Mutations in a minibinder against a Ruminococcus dockerin domain-containing protein

The target is a dockerin domain-containing protein from Ruminococcus sp., possibly one domain of it: MKLVGGSGENPDNPDNPDIKPTLLGDVTLDGVVDVRDVTMLNQYIVKMTDFDDQQLANGDIIKDSKVDLKDLGQLKKYIIKLIDSLG

The starting minibinder: SEDEAKAIKKKILKNIEKMEALSDKVNAIPDKVKKKAGKLIKAGKPEKVDEGDPDAPDIRIIIEVNRLDQKSNPLLEKYLAIKKAIEAAEANS

Folding the sequences together gives this model.
């Protein structure tokens, strides 16, 4: 329980809740995984937009606690059925 | 056609390989620098990287990621449209 602006580690109270993905790859949060999710995931990666905790959970496809180009690559592979599932 | 879909799938796969090859470099770039690049991309002026900015090389990496993504999106849409048409034709003919 610290409100110490500028600390850099866990300054907020409470801790981030434990968020589980509703559907891996669905970063638009519309219940489907398609090319619109590719677009939005790239916008996050290049920092045109930010994600909330649910979007981050859905976008962490490789489960490495990052949402990055590896996850985008998996999403594209899924859409063209090079792989049959995410996760 | 099936040949057209196969050709597009190969282009998509090559695009994915190029993007994944940049993954480690992108992960090493601080979020502050990524946000600089994102502002240029959002403004529609990715070519206006300030050459005097010590972050310019990293900003160019992020701009390249966006360029590669933009190239793949129409390919993904076209691939899915062709596959849907082929599947519909097989089901109904």
């Amino acid at each position: 329980m610290k409100l110490v602006g500028g600390s850099g580690e866990n300054p907020d109270n409470p801790d981030n809740p434990d968020i589980k993905p509703t559907l891996l790859g669905d970063v638009t949060l519309d219940g489907v995984v398609d090319v619109r999710d590719v677009t939005m995931l790239n916008q996050y990666i290049v920092k045109m937009t930010d994600f909330d905790d649910q979007q981050l959970a859905n976008g962490d496809i490789i489960k490495d606690s990052k949402v990055d180009l590896k996850d985008l690559g998996q999403l594209k592979k899924y859409i063209i059925k090079l792989i049959d599932s995410l996760g | 056609s099936e040949d057209e879909a196969k050709a597009i799938k190969k282009k998509i796969l090559k695009n994915i390989e190029k993007m994944e090859a940049l993954s480690d470099k992108v992960n090493a770039i601080p979020d502050k620098v990524k946000k600089k690049a994102g502002k240029l991309i959002k403004a529609g002026k990715p070519e206006k990287v300030d050459e005097g900015d010590p972050d310019a090389p990293d900003i160019r990496i992020i701009i390249e990621v966006n360029r590669l993504d933009q190239k793949s999106n129409p390919l993904l849409e076209k691939y899915l449209a062709i596959k849907k048409a082929i599947e519909a034709a097989e089901a109904n003919s």

All structures and outcomes here are computed predictions, and none has been checked by experiment.

1. K34->I is predicted to be a neutral change relative to the starting design, which remains our reference. In helix 2 of the binder, K34 lies against target K47. Isoleucine keeps that contact and also reaches target V46, while binder N27 loses its packing against target D68. The lysine's charge seems dispensable, but the extra hydrophobic contact brings no evident benefit.

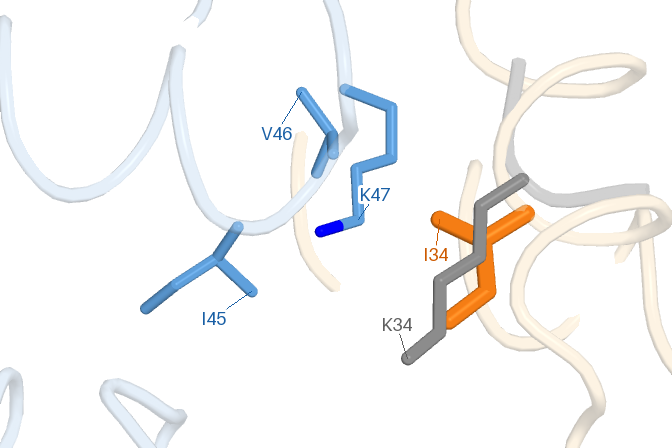
K34->I beside target I45, V46 and K47, with the old side chain in gray, the new one in orange and target residues in blue. The close-ups each come from a single predicted structure, whose polar contacts are dashed; only those that persist from model to model count as bonds in the text.

2. Against the reference, S23->A likely loses on predicted binding. The serine, in helix 1, rests against target L69 and K70. The alanine variant cannot be placed reliably on the target, so there are no new contacts to read. Since only a hydroxyl is removed, I infer that a polar group is useful here. The reference keeps its serine.

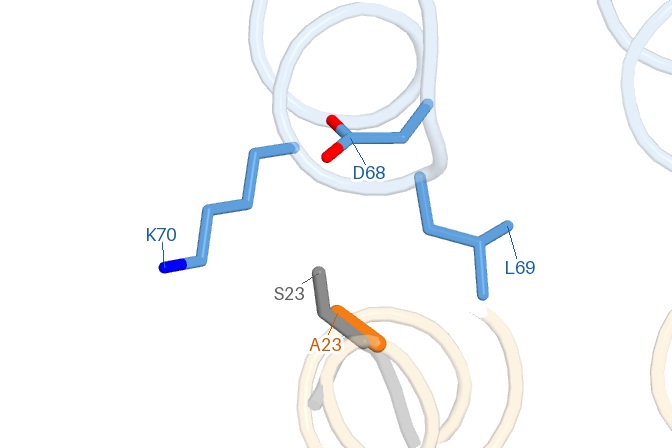
S23->A with target D68, L69 and K70.

3. I12->F + K42->Y probably impairs binding in the model and is set aside. Binder I12, in helix 1, meets target I80, and binder K42, in helix 2, meets target M48. The aromatic rings may be too bulky for these sites, but the variant gives no dependable complex, and either mutation could be responsible.

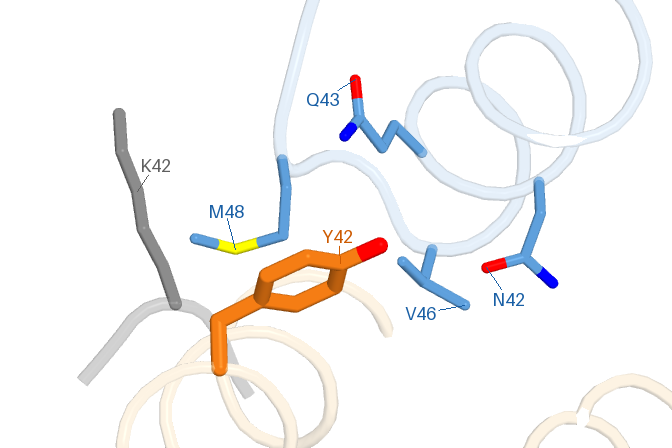
K42->Y with target N42, Q43, V46 and M48.

4. With N27->K, predicted affinity is neither gained nor lost, so the reference stands. The helix 1 asparagine hydrogen-bonds to target D68 and packs against it. Lysine keeps the packing and forms a salt bridge instead, but it also brings its positive charge close to target K70. The attraction and repulsion plausibly cancel.

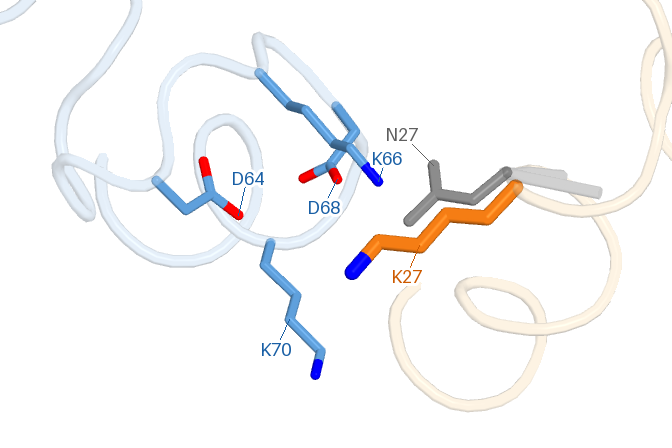
N27->K among target D64, K66, D68 and K70.

5. For K14->A + D69->T, predicted binding improves, and this variant becomes the reference. Position 14, in helix 1, has no persistent target contact with either side chain. In helix 3, threonine preserves the aspartate's hydrogen bond and packing with target N42 but gives up a salt bridge to target K76. Meanwhile, binder M19 picks up target L69 and K76, and binder V65 picks up target V46. An uncharged residue may let this partly hydrophobic surface fit more closely, although the two mutations are not tested separately.

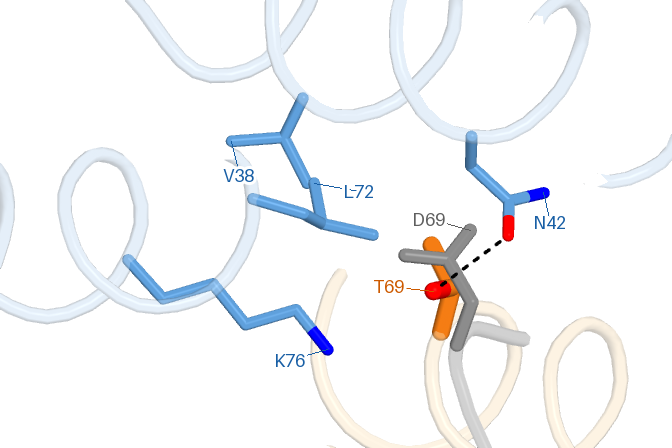
D69->T with target V38, N42, L72 and K76.

6. Predicted affinity for the L68->V variant stays about the same, and the leucine is retained. This helix 3 residue only grazes target K76, and valine makes no lasting contact. Nearby contacts are reshuffled: target V46 meets binder N66 in place of V65, and binder T69 trades packing on target N42 for L72. Position 68 looks peripheral.

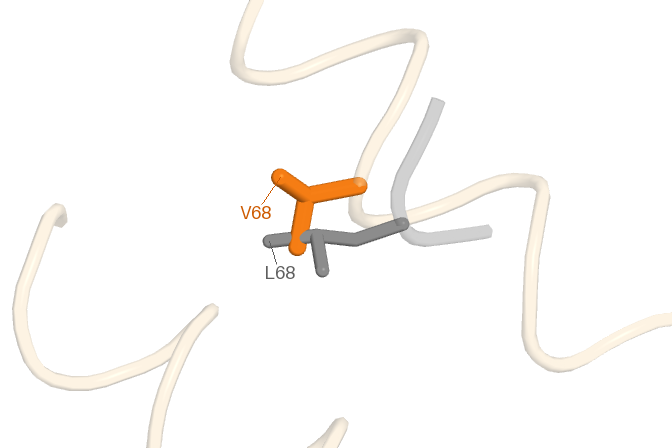
L68->V, with no target residue near enough to be drawn.

7. K9->H + I16->Q + N27->L + E77->K is predicted to give a far worse binder and is dropped. In the reference, helix 1 sets K9 against target I80 and I16 against target K76 and K77, while N27 hydrogen-bonds to target D68. Binder E77, in helix 3, touches target V35. No reliable binding mode emerges for the variant. Making a packing residue polar and a hydrogen-bonding residue apolar could both be costly, but the blame cannot be apportioned.

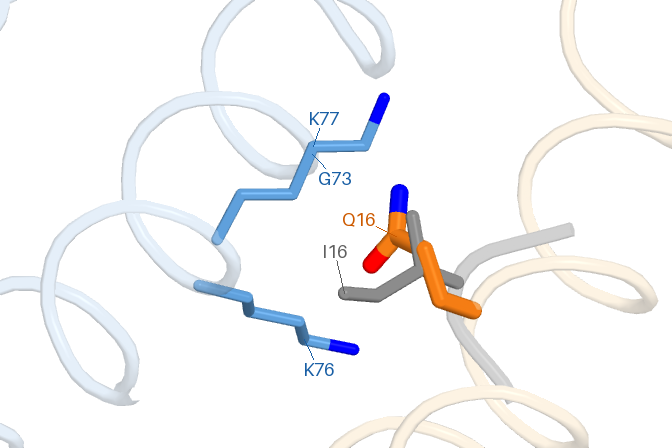
I16->Q facing target G73, K76 and K77.

8. Against the reference, L22->I + S72->Q likely ties on predicted binding, so neither mutation is kept. In helix 1, isoleucine packs against target L69, which the leucine only brushed. In helix 3, glutamine preserves the serine's hydrogen bond to target K76 and adds packing there. Binder D24 gains a salt bridge to target K70, but binder M19 lets go of target L69 and L72, and binder K9 of target I80. The gains and losses appear to balance.

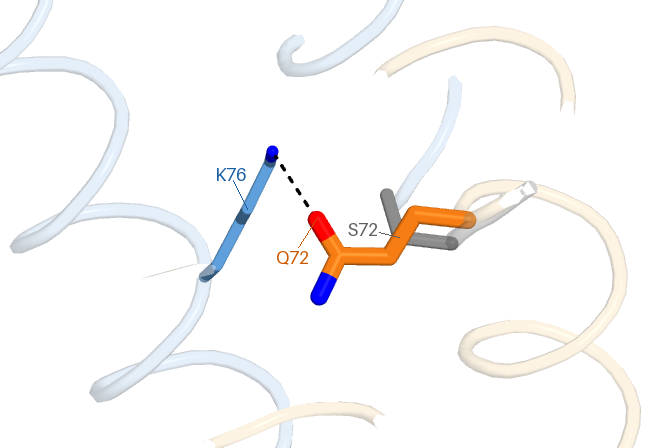
S72->Q next to target K76.

9. V65->S + L76->W probably impairs binding severely in the model, leaving the reference as it is. Both positions lie on the hydrophobic face of helix 3, with binder V65 against target V46 and L69, and binder L76 against target V38 and I79. The variant has no trustworthy docked structure. My inference is that serine removes useful apolar surface, tryptophan overfills its site, or both.

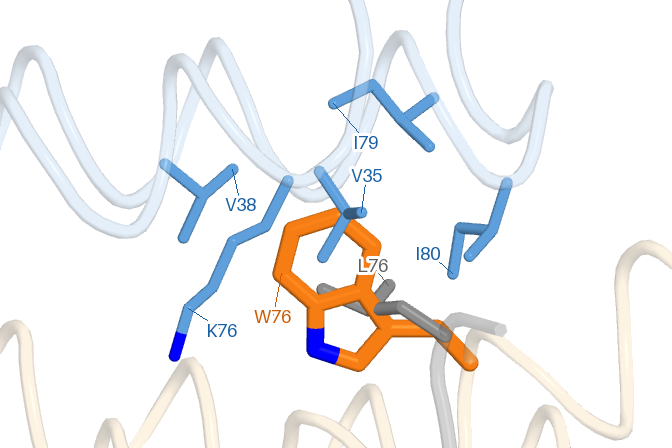
L76->W with target V35, V38, K76, I79 and I80.

10. As a result of S23->N, the design gains predicted affinity and becomes the new reference. The serine at this point contacts only target L69. Asparagine keeps that contact, packs against target D68, and hydrogen-bonds to both D68 and the backbone of L69. This single mutation earns the credit, probably because its amide reaches polar partners that the shorter hydroxyl cannot.

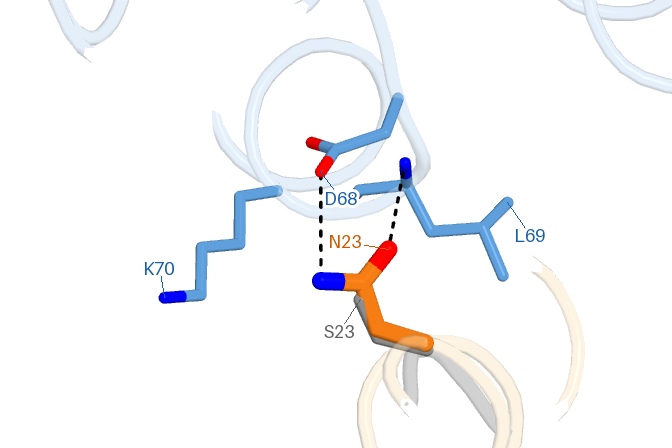
S23->N with target D68, L69 and K70.

11. For I41->L, predicted binding improves relative to the reference, and the leucine is carried forward. Both isomers pack from helix 2 against target V46 and M48, and the only other change is that binder K42 loses its contact with target M48. The contacts do not explain the gain. Leucine's greater preference for helices is one possibility.

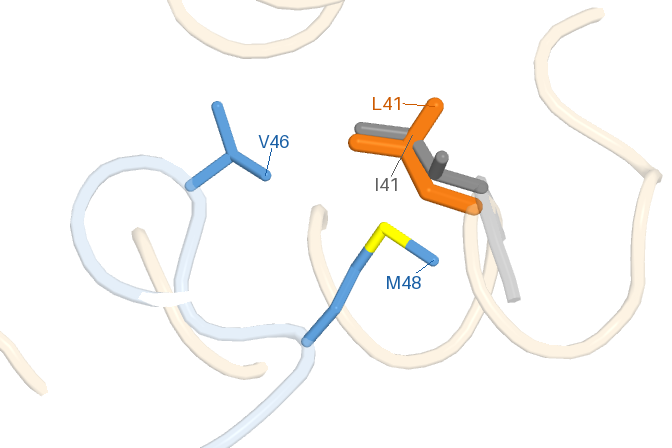
I41->L against target V46 and M48.

12. Predicted affinity for the M19->Q + G38->S + I62->T + N73->V variant goes up, and all four mutations enter the reference. In helix 1, methionine packed against target L69, L72 and K76, whereas glutamine keeps L69 and hydrogen-bonds to K76. In helix 2, where glycine scarcely reached the target, serine hydrogen-bonds to the backbone of target K47 and rests on M48. Binder K42 also regains target M48 and bonds to its backbone, though binder L41 loses target V46. In helix 3, T62 still meets target V46, and V73 keeps target V35 while giving up a hydrogen bond to T39. The new hydrogen bonds may drive the gain, but no mutation can be credited alone.

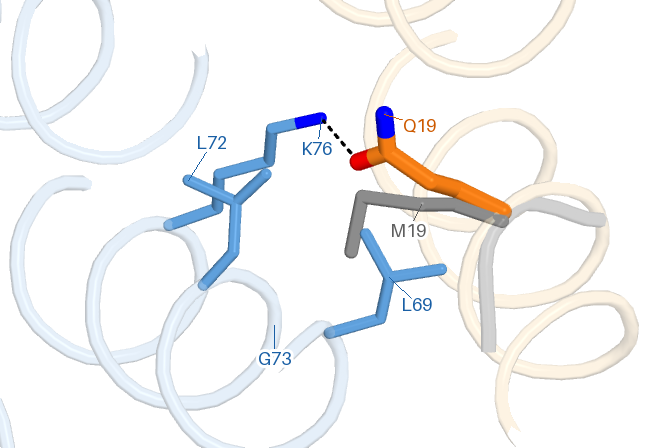
M19->Q with target L69, L72, G73 and K76.

13. K9->A + T62->E + V65->I + V73->I is expected to make a far worse binder and is discarded. Position 9 only skims target I80 before and after. In helix 3, glutamate largely loses the threonine's contact with target V46, I65 retains target V46 and L69, and I73 adds target V38 to V35. Binder K42 loses its bond to the target M48 backbone, and binder N23 its packing on target D68. A charge beside the target's apolar I45 and V46 is a reasonable suspect, as is crowding by the larger isoleucines.

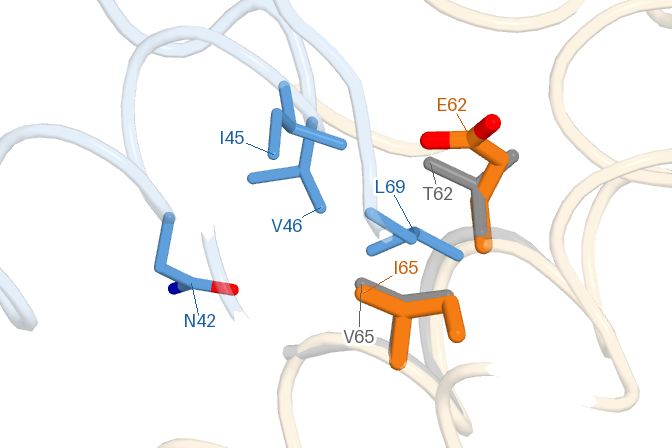
V65->I + T62->E with target N42, I45, V46 and L69.

14. Against the reference, N23->Y + N27->Y + L41->P + S72->E likely loses heavily on predicted binding and is not adopted. The binder shifts on the target. Y23 still touches target L69 but lacks the asparagine's hydrogen bonds, while P41 leaves target M48 and may distort helix 2. Y27 keeps a hydrogen bond to target D68 and adds packing on K70, and E72 forms a salt bridge to target K76, which loses its bond to binder N15. The new interactions apparently cannot offset the disruption.

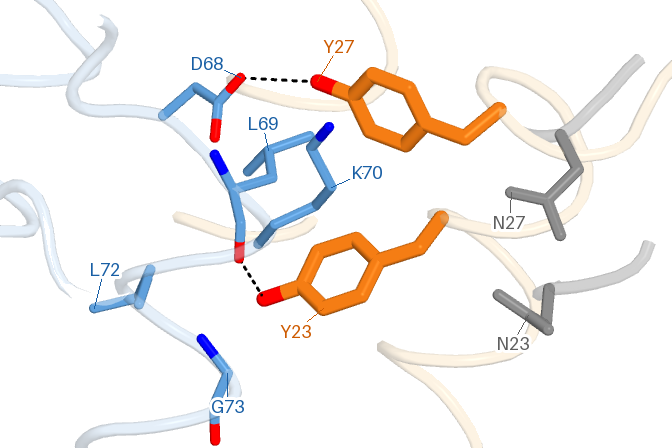
N23->Y + N27->Y near target D68, L69, K70, L72 and G73, with the old binder laid onto the new pose.

15. N15->D + Q19->F + V73->F + L80->M probably weakens binding greatly in the model, so the reference holds. Binder N15 and Q19 both hydrogen-bond to target K76, while binder V73 and L80 cover target V35 and I79, respectively. The variant's placement is too uncertain to interpret. Phenylalanine cannot replace the glutamine's hydrogen bond, and two new rings may crowd the interface, but the individual effects are unresolved.

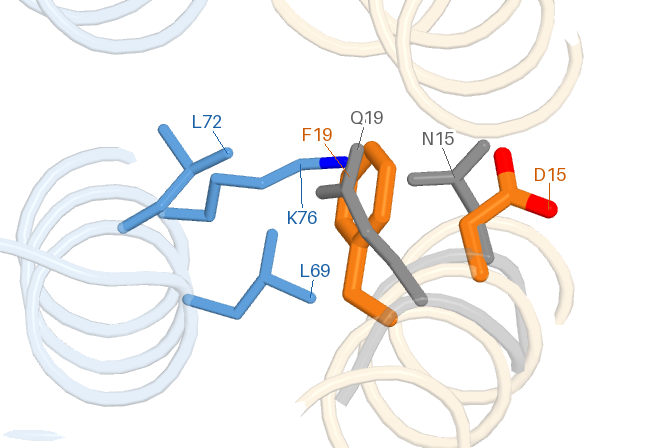
Q19->F + N15->D with target L69, L72 and K76.

16. With K9->G + E20->S, predicted affinity is lost, and the pair is left behind. Position 9 remains in marginal contact with target I80. Binder E20 packs against target G73 and forms a salt bridge with K77, whereas serine merely grazes target L69. Binder N23 also loses its hold on target D68. The missing salt bridge is a plausible cause, although glycine may also loosen helix 1.

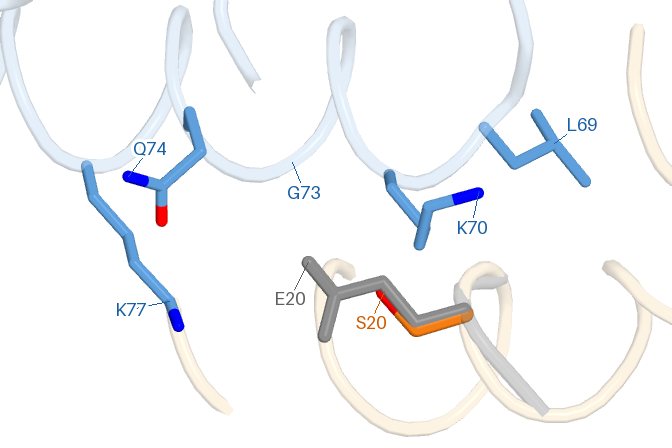
E20->S with target L69, K70, G73, Q74 and K77.

17. For K34->Y, predicted binding deteriorates sharply, and the reference keeps its lysine. Tyrosine retains target K47 and adds V46, just as isoleucine did harmlessly in the starting design. Binder D31 loses target K47, while binder K9 and L41 regain target I80 and V46, respectively. These contacts do not account for so large a drop; perhaps the rigid ring fits poorly.

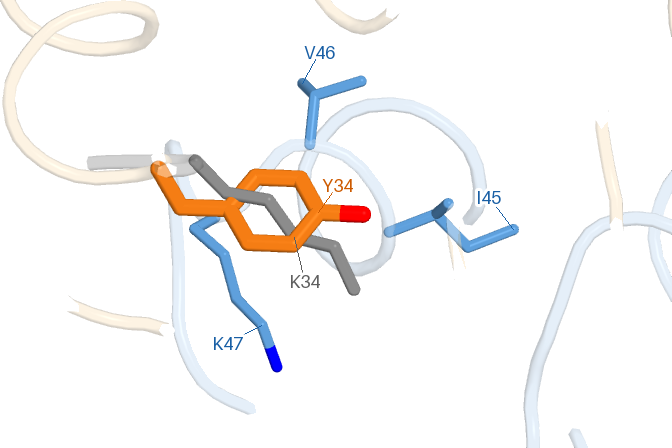
K34->Y beside target I45, V46 and K47.

The best design overall is variant 12, which carries K14->A + M19->Q + S23->N + G38->S + I41->L + I62->T + D69->T + N73->V. It is predicted to bind far better than the starting design, and its interface is modelled with confidence.

Its sequence: SEDEAKAIKKKILANIEKQEALNDKVNAIPDKVKKKASKLLKAGKPEKVDEGDPDAPDIRITIEVNRLTQKSVPLLEKYLAIKKAIEAAEANS

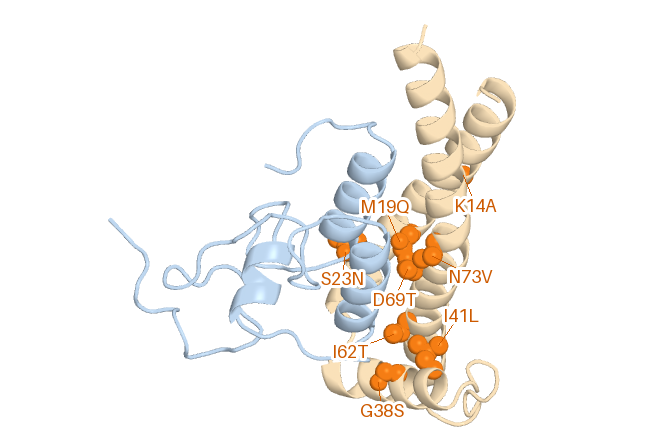
The whole final complex, with the target in pale blue, the binder in pale orange and the side chains that differ from the start as orange spheres.

Against this target, the predictions favor modest aliphatic side chains on the hydrophobic patches, interspersed with mostly neutral hydrogen-bonding groups. On helix 1, that means I12 against target I80, I16 along target G73, K76 and K77, and V26 on target L69. The amides of binder N15 and Q19 engage target K76, and acidic E20 pairs with target K77. Asparagine at 23, bonding to target D68 and the L69 backbone, is the best-supported polar choice.

Helix 2 covers the target's K47 and M48 loop. Leucine is favored over isoleucine at 41, and binder S38 and K42 supply hydrogen bonds to the loop's backbone. Helix 3 lays aliphatic V65, V73, L76 and L80 across target V46, L69, V35, V38 and I79, while its polar N66 and T69 bond to target N42 and its S72 to target K76. The choices at binder positions 14, 19, 38, 62, 69 and 73 are supported only in combination.

The predictions disfavor alanine at 23 and tyrosine at 34. Every variant that introduces phenylalanine, tyrosine or tryptophan fares worse, though only position 34 is isolated. Combined mutations also argue, less firmly, against polar residues at 16 and 65, serine at 20, proline at 41 and glutamate at 62. An added contact or salt bridge is not enough on its own to raise predicted affinity.